# Fitting a minibinder to a universal stress protein

The surface this binder covers consists of an exposed β-strand, the end of a neighbouring helix and the loops around them. It belongs to a universal stress protein from Pseudomonadota, and the binder is a 63-residue miniprotein. All structures and binding changes described here are a computer model's predictions, not experimental observations.

Target sequence: MLILLVAVDGSAYSDRALGYAMARVANSREAVELRLLNVQLPLGGVNVKLFISAESQQEYSREQGLEVLAASRERLAQAGIACQHHIGVGDPGQVIADYARSTGCAEVIMGTQGRGALAGAVMGSVAQKVVNLSPVPVVLVK

Starting binder: SLIAVKFPDGSQLIIDEDGNVSTKPGSKKSKSPEVLSVSKTKDEIIVRFLTPKGRLMRLRILL

At the start, binder strand 6 pairs with the target's strand through backbone hydrogen bonds to V138 and L140, while binder strand 1 lies against target M123, V131 and N132. Each trial alters the working design, meaning the best design so far, and is compared with it. Every replacement is in the binder.

## The paired strands

Q: Binder L62, in strand 6, rests against target Y20 and V141 and shares a backbone hydrogen bond with L140. What does L62->S do?

A: It is predicted to impair binding severely, so leucine stays. The variant has no reliable placement on the target. Serine is small and polar, and probably cannot cover the hydrophobic patch formed by Y20 and V141.

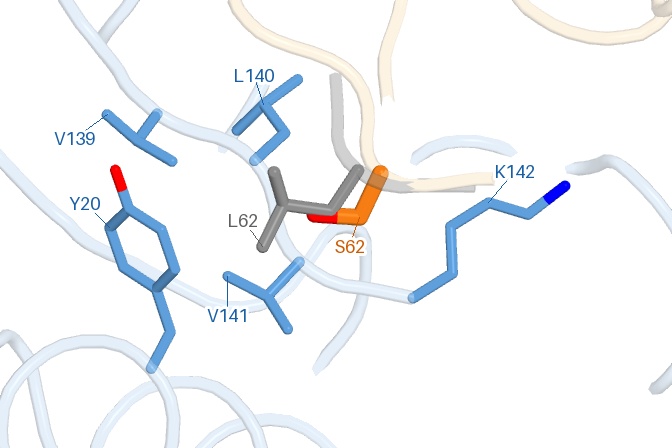
L62->S laid onto the earlier pose, with the old side chain gray, the new one orange, and target Y20, L140 and V141 among the blue residues. In every panel, a dashed line is a polar contact in that particular model; the text counts only contacts that most of the models share.

Q: Next door, binder I61 only grazes target L140. How does I61->M fare?

A: This too is predicted to impair binding greatly, and it is dropped. No dependable bound arrangement emerges, which so light a contact does not explain. One possibility is that β-branched isoleucine holds strand 6 in shape better than flexible methionine.

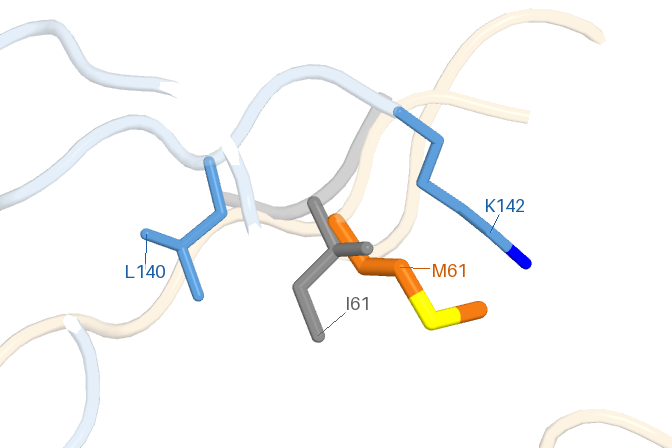
I61->M laid onto the earlier pose, near target L140 and K142.

## The helix end and the adjoining strand

Q: Binder T51, in strand 5, has no consistent contact with the target. What follows from T51->R?

A: The replacement is predicted to improve binding greatly, and it joins the working design. R51 lies against target N132 and hydrogen-bonds to the backbone of V131, N132 and S134, while binder R55 gives up its bond to S134. A helix's C-terminal end exposes carbonyl oxygens, and arginine probably supplies the reach, donors and positive charge to satisfy them.

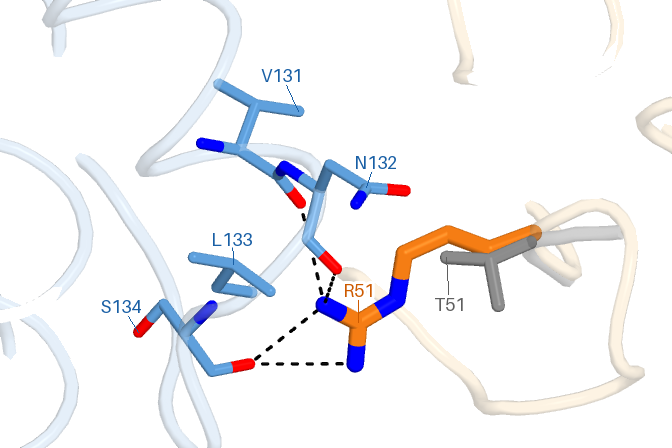
T51->R with target V131, N132, L133 and S134.

Q: Binder loop residue P8 touches target N132. In strand 6, R60 contacts target V139 and pairs its backbone with V138 and L140. What happens with P8->S and R60->P together?

A: The pair is predicted to impair binding sharply and is discarded. The binder can no longer be placed with confidence. Proline lacks the backbone NH used in strand pairing, which makes R60->P the natural suspect, but the two replacements are not separated.

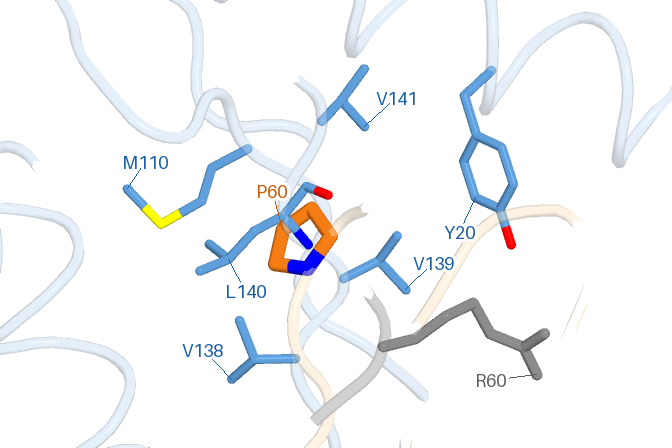
R60->P laid onto the earlier pose, beside target V138, V139 and L140.

Q: Binder F7, in strand 1, leans on target N132. What comes of F7->I?

A: It is predicted to impair binding, and F7 remains. Isoleucine hardly reaches N132. Elsewhere, binder A4 and K6 gain backbone hydrogen bonds to target Q128 and N132, and binder L62 meets target V139. These gains apparently cannot make up for the particular fit of the phenyl ring.

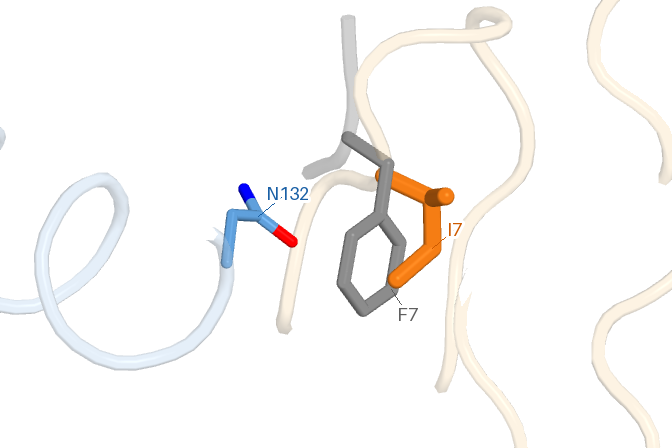
F7->I beside target N132.

Q: Binder I3, in strand 1, touches target M123, while L62 still sits on target Y20 and V141 and pairs with L140. What about I3->V with L62->I?

A: Together they are predicted to improve binding, and both are carried forward. V3 still touches M123. I62 keeps leucine's contacts and adds packing against target V139 and a backbone hydrogen bond with K142, although binder R60 now sits near the similarly charged target R24. Isoleucine's preference for strands may help extend the pairing, but neither replacement can be credited alone.

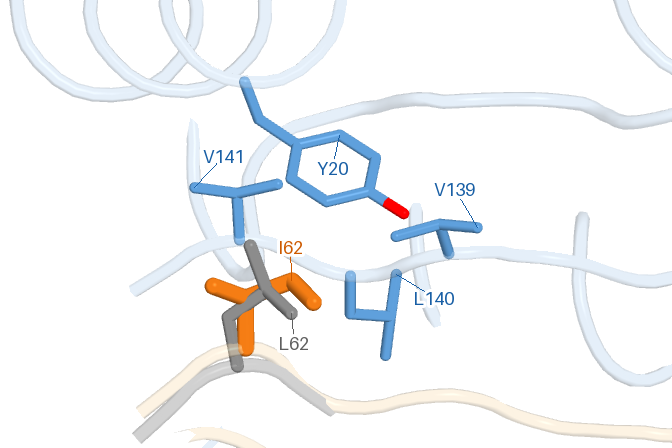
L62->I with target Y20, V139, L140 and V141.

## The helix face and the binder's periphery

Q: Binder P8 rests on target N132, and S32, in another loop, has no lasting target contact. How do P8->I and S32->K fare?

A: Predicted binding is about the same, so neither is kept. I8 makes a backbone hydrogen bond to N132, and K32 finds no partner. Binder A4 and K6 gain backbone bonds to target Q128 and N132, while binder M57 loses touch with target V131. The gains and losses may cancel.

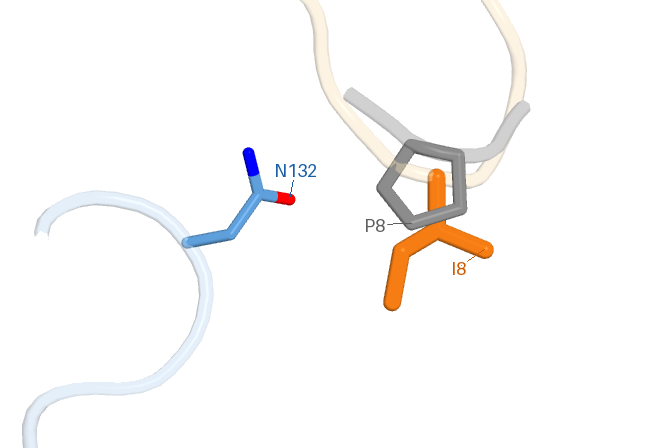
P8->I beside target N132.

Q: Binder T23, in strand 3, does not engage the target. What does T23->V do?

A: It is predicted to leave binding essentially unchanged and is not adopted. Valine does not engage the target either, so trading a hydroxyl for a methyl group probably goes unfelt at the interface.

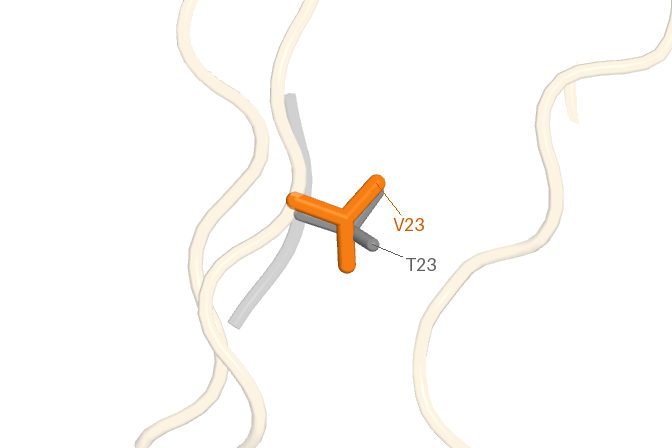
T23->V, with no target residue close enough to draw.

Q: What if P8->I, at the contact with target N132, comes with K24->E, at a strand 3 position with no regular target partner?

A: The model sees little difference in binding, and the working design stands. Binder E24 stays out of the interface. The backbone bonds of binder A4, K6 and I8 return, and M57 again leaves target V131, suggesting that this rearrangement comes from P8->I.

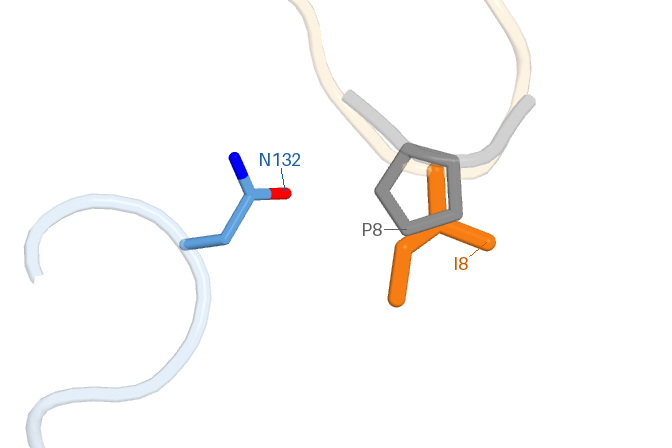
P8->I and the nearby target N132.

Q: Binder K6, in strand 1, makes a backbone hydrogen bond to target Q128. What is the effect of K6->R?

A: Binding is predicted to hold steady, and lysine stays. Arginine keeps the same bond and the same charge, so the target probably sees much the same partner.

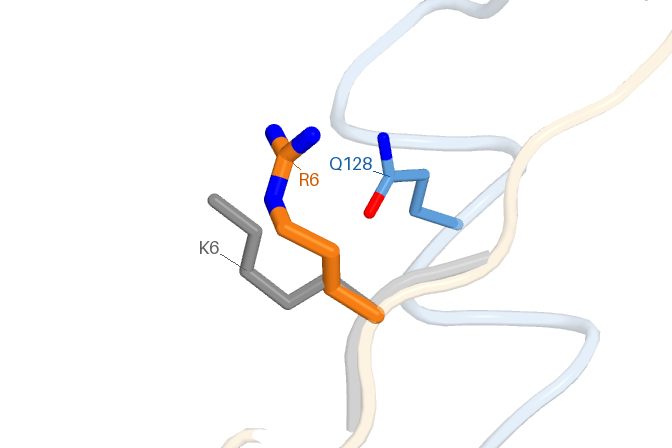
K6->R beside target Q128.

## Along binder strand 6

Q: Binder R55 hydrogen-bonds to the backbone of target N132, and M57 nestles among target V131, S134, P137 and V138. What do R55->L and M57->F do together?

A: They are predicted to impair binding and are set aside. L55 has no stable target contact, while F57 keeps methionine's neighbours. Binder P8 and R51 stop packing against target N132, though K6 gains a backbone bond to it. The rigid ring may nudge the binder out of position, but this trial cannot divide the blame.

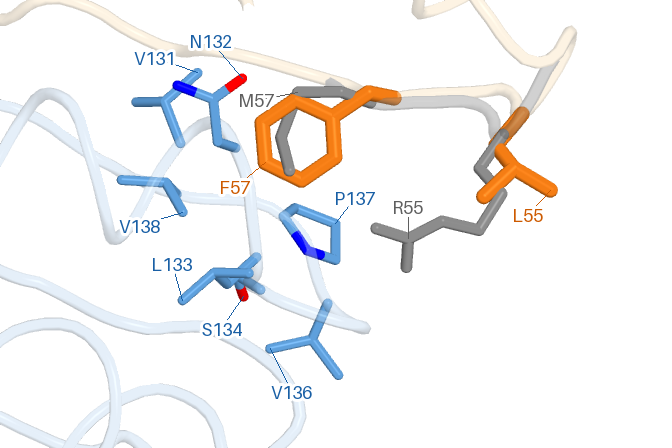
M57->F and R55->L with target V131, N132, S134, P137 and V138.

Q: Binder R55 bonds to target N132, and R60 pairs with V138 and L140, touches V139 and lies near target R24. How do R55->Y and R60->V fare?

A: No clear change in binding is predicted, and neither is retained. Y55 loses the N132 bond. V60 preserves the strand pairing and the V139 contact without placing a positive charge by R24, but binder R58 loses its salt bridge to target E107. Relief from repulsion may offset those losses.

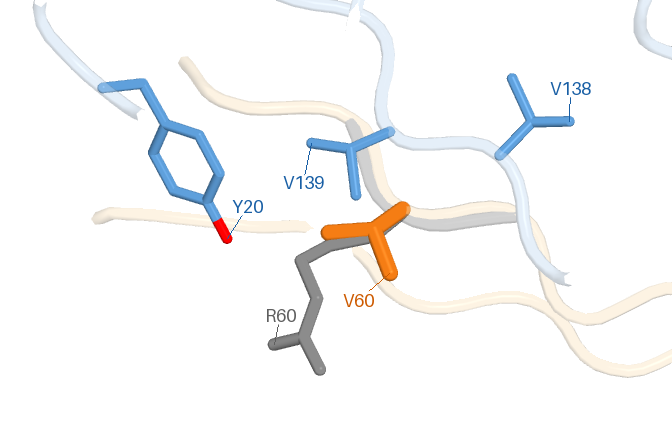
R60->V with target Y20, V138 and V139.

Q: Binder loop residue D43 has no persistent target contact, whereas R55 has its bond to target N132. What follows from D43->E with R55->E?

A: Predicted binding stays level, so the working design is unchanged. Neither glutamate holds on to the target. Tolerance of a charge reversal suggests that the R55 bond is dispensable, perhaps because binder R51 already serves the helix end. It also shifts suspicion for the earlier setback toward M57->F.

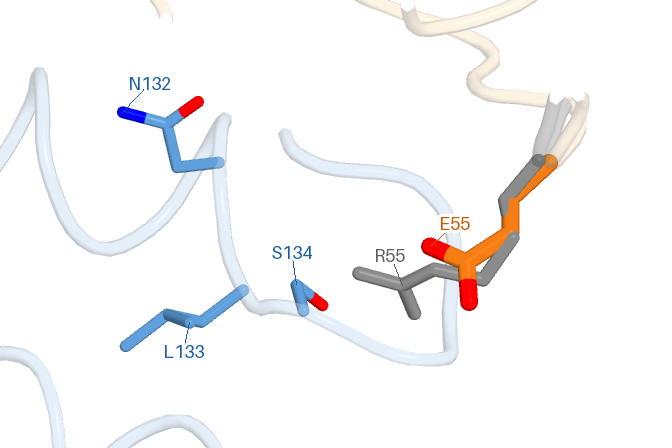
R55->E near target N132, L133 and S134.

## The binder's loops

Q: Binder P8 still lies against target N132. What does P8->I do alone?

A: It is predicted to make little difference to binding, and proline stays. The backbone bonds from binder A4 to target Q128, and from K6 and I8 to N132, reappear. Meanwhile binder R51 loses its packing against N132, and M57 its packing against V131. The replacement seems to trade one set of contacts for another of similar worth.

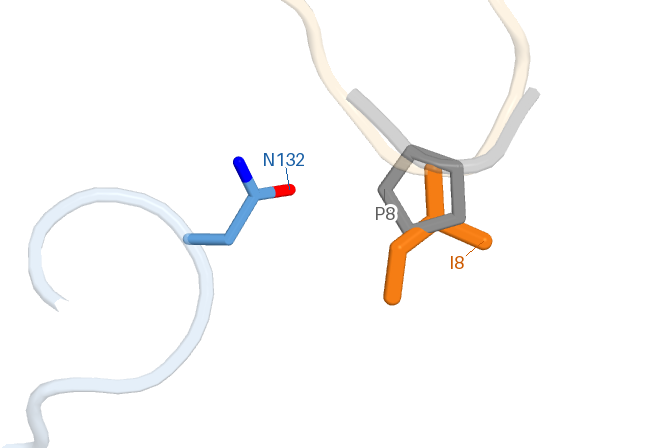
P8->I next to target N132.

Q: Binder D9 and K28 sit in loops, neither in steady reach of the target. What about D9->N with K28->P?

A: Computed binding is much as before, and both are left behind. Neither new residue contacts the target. Binder R60 is no longer close to target R24, which hints that this repulsion costs little.

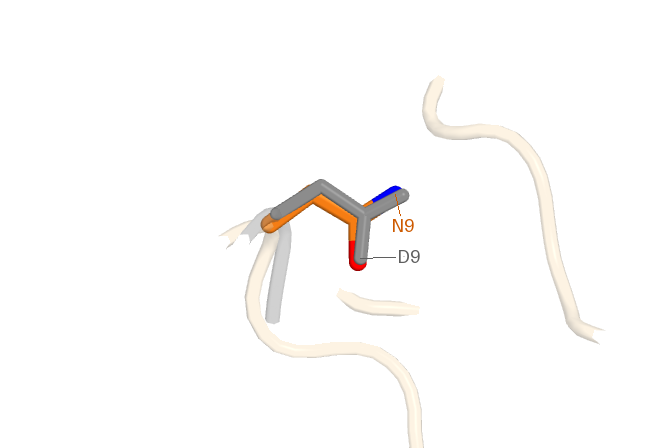
D9->N, with no target residue near enough to show.

Q: Binder P8 contacts target N132, while loop residue K31 has no settled partner on the target. How does P8->I fare with K31->P?

A: The pair is predicted to be roughly neutral for binding and is not kept. Binder A4, K6 and I8 form their familiar backbone bonds, and P31 remains uninvolved. Extra hydrogen bonds need not add strength, perhaps because the same groups would otherwise bond to water.

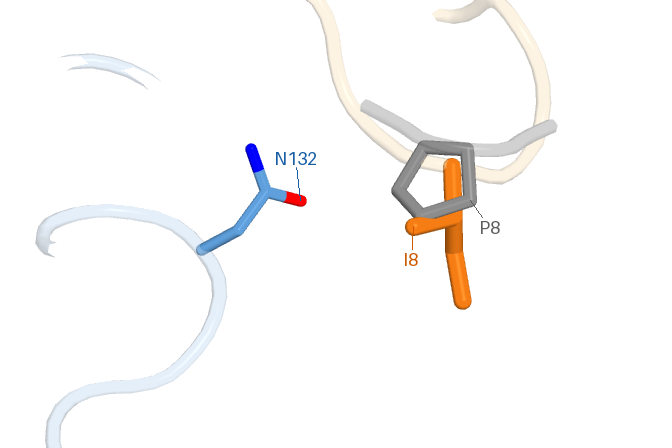
P8->I shown with target N132.

Q: Binder D43 lies in a loop outside the interface. What does D43->E do by itself?

A: Binding is expected to stay about the same, so aspartate remains. E43 makes no target contact, although binder S1 now touches target V122. This makes it unlikely that D43->E was masking a cost of R55->E earlier.

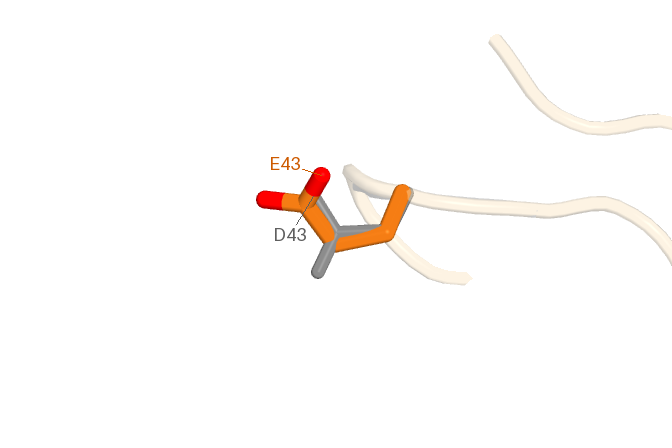
D43->E, with no target residue within drawing distance.

## Around target N132

Q: Binder L2, in strand 1, lies against target K142. Binder R51 touches target N132 and bonds to the backbone of V131, N132 and S134. What happens with L2->K and R51->Y?

A: The combination is predicted to impair binding severely and is rejected. No trustworthy complex is found. Tyrosine probably cannot reproduce arginine's hydrogen bonding at the helix end, and lysine could repel target K142. Either or both may be responsible.

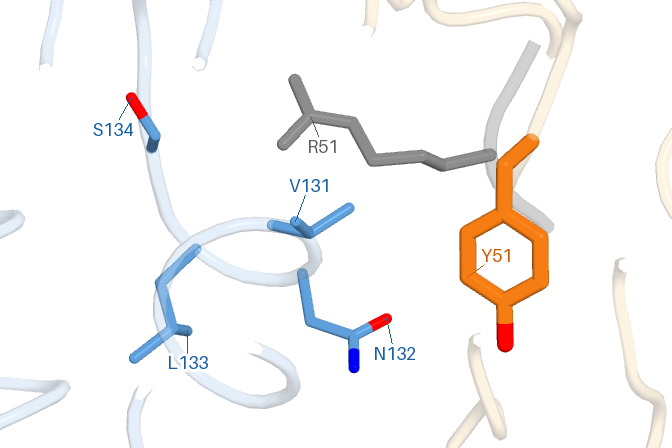
R51->Y laid onto the earlier pose, with target V131, N132, L133 and S134.

Q: The ring of binder F7 rests against target N132. What does adding a hydroxyl through F7->Y do?

A: It is predicted to impair binding, so phenylalanine stays. Y7 still meets N132, but binder P8 no longer does. Binder I61 settles against target L140, and R60 moves away from target R24. These shifts do not clearly explain the result, though the hydroxyl may disturb a close fit.

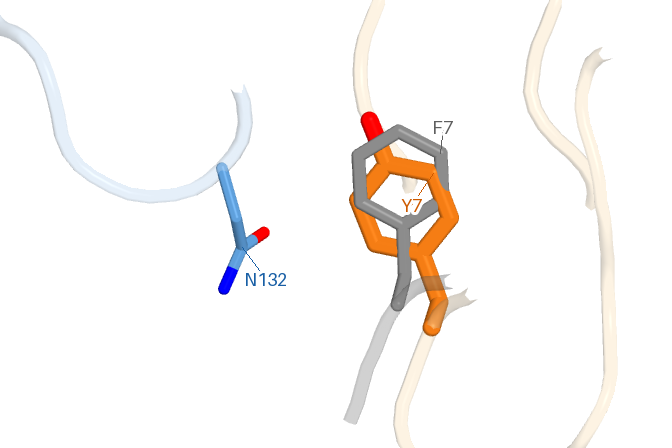
F7->Y beside target N132.

## The whole interface

The best design overall carries I3->V, T51->R and L62->I, which together are predicted to improve binding greatly over the start. Its interface is modelled with confidence.

Final binder: SLVAVKFPDGSQLIIDEDGNVSTKPGSKKSKSPEVLSVSKTKDEIIVRFLRPKGRLMRLRIIL

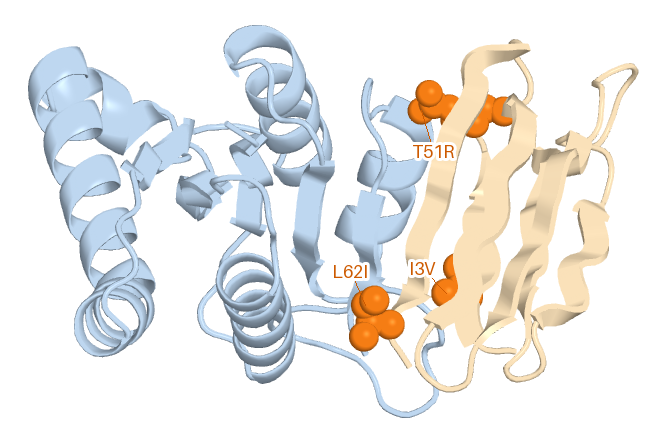
The final complex, with the target pale blue, the binder pale orange and the side chains that differ from the start as orange spheres.

The predictions favor a binder that extends the target's sheet, with the backbone of binder positions 58, 60 and 62 pairing along target V138 to K142. Position 62 calls for a hydrophobic side chain over target Y20 and V141, and the best design uses isoleucine. Position 60 accepts arginine or valine, position 61 prefers isoleucine to methionine, and R58 offers a salt bridge to target E107.

At the helix end, the predictions most clearly favor arginine at binder position 51, where it reaches the backbone of target V131, N132 and S134. Nonpolar binder residues fill in nearby: V3 and V5 against target M123, F7 against N132, and M57 between helix and strand. With R51 present, binder position 55 appears permissive, and the loop replacements tried bring no clear predicted gain.

The predictions argue against serine at binder position 62, methionine at 61, and isoleucine or tyrosine at 7. On the weaker evidence of paired replacements, they also warn against putting proline in the pairing strand, placing a bulky ring at 57, or giving up the arginine at 51.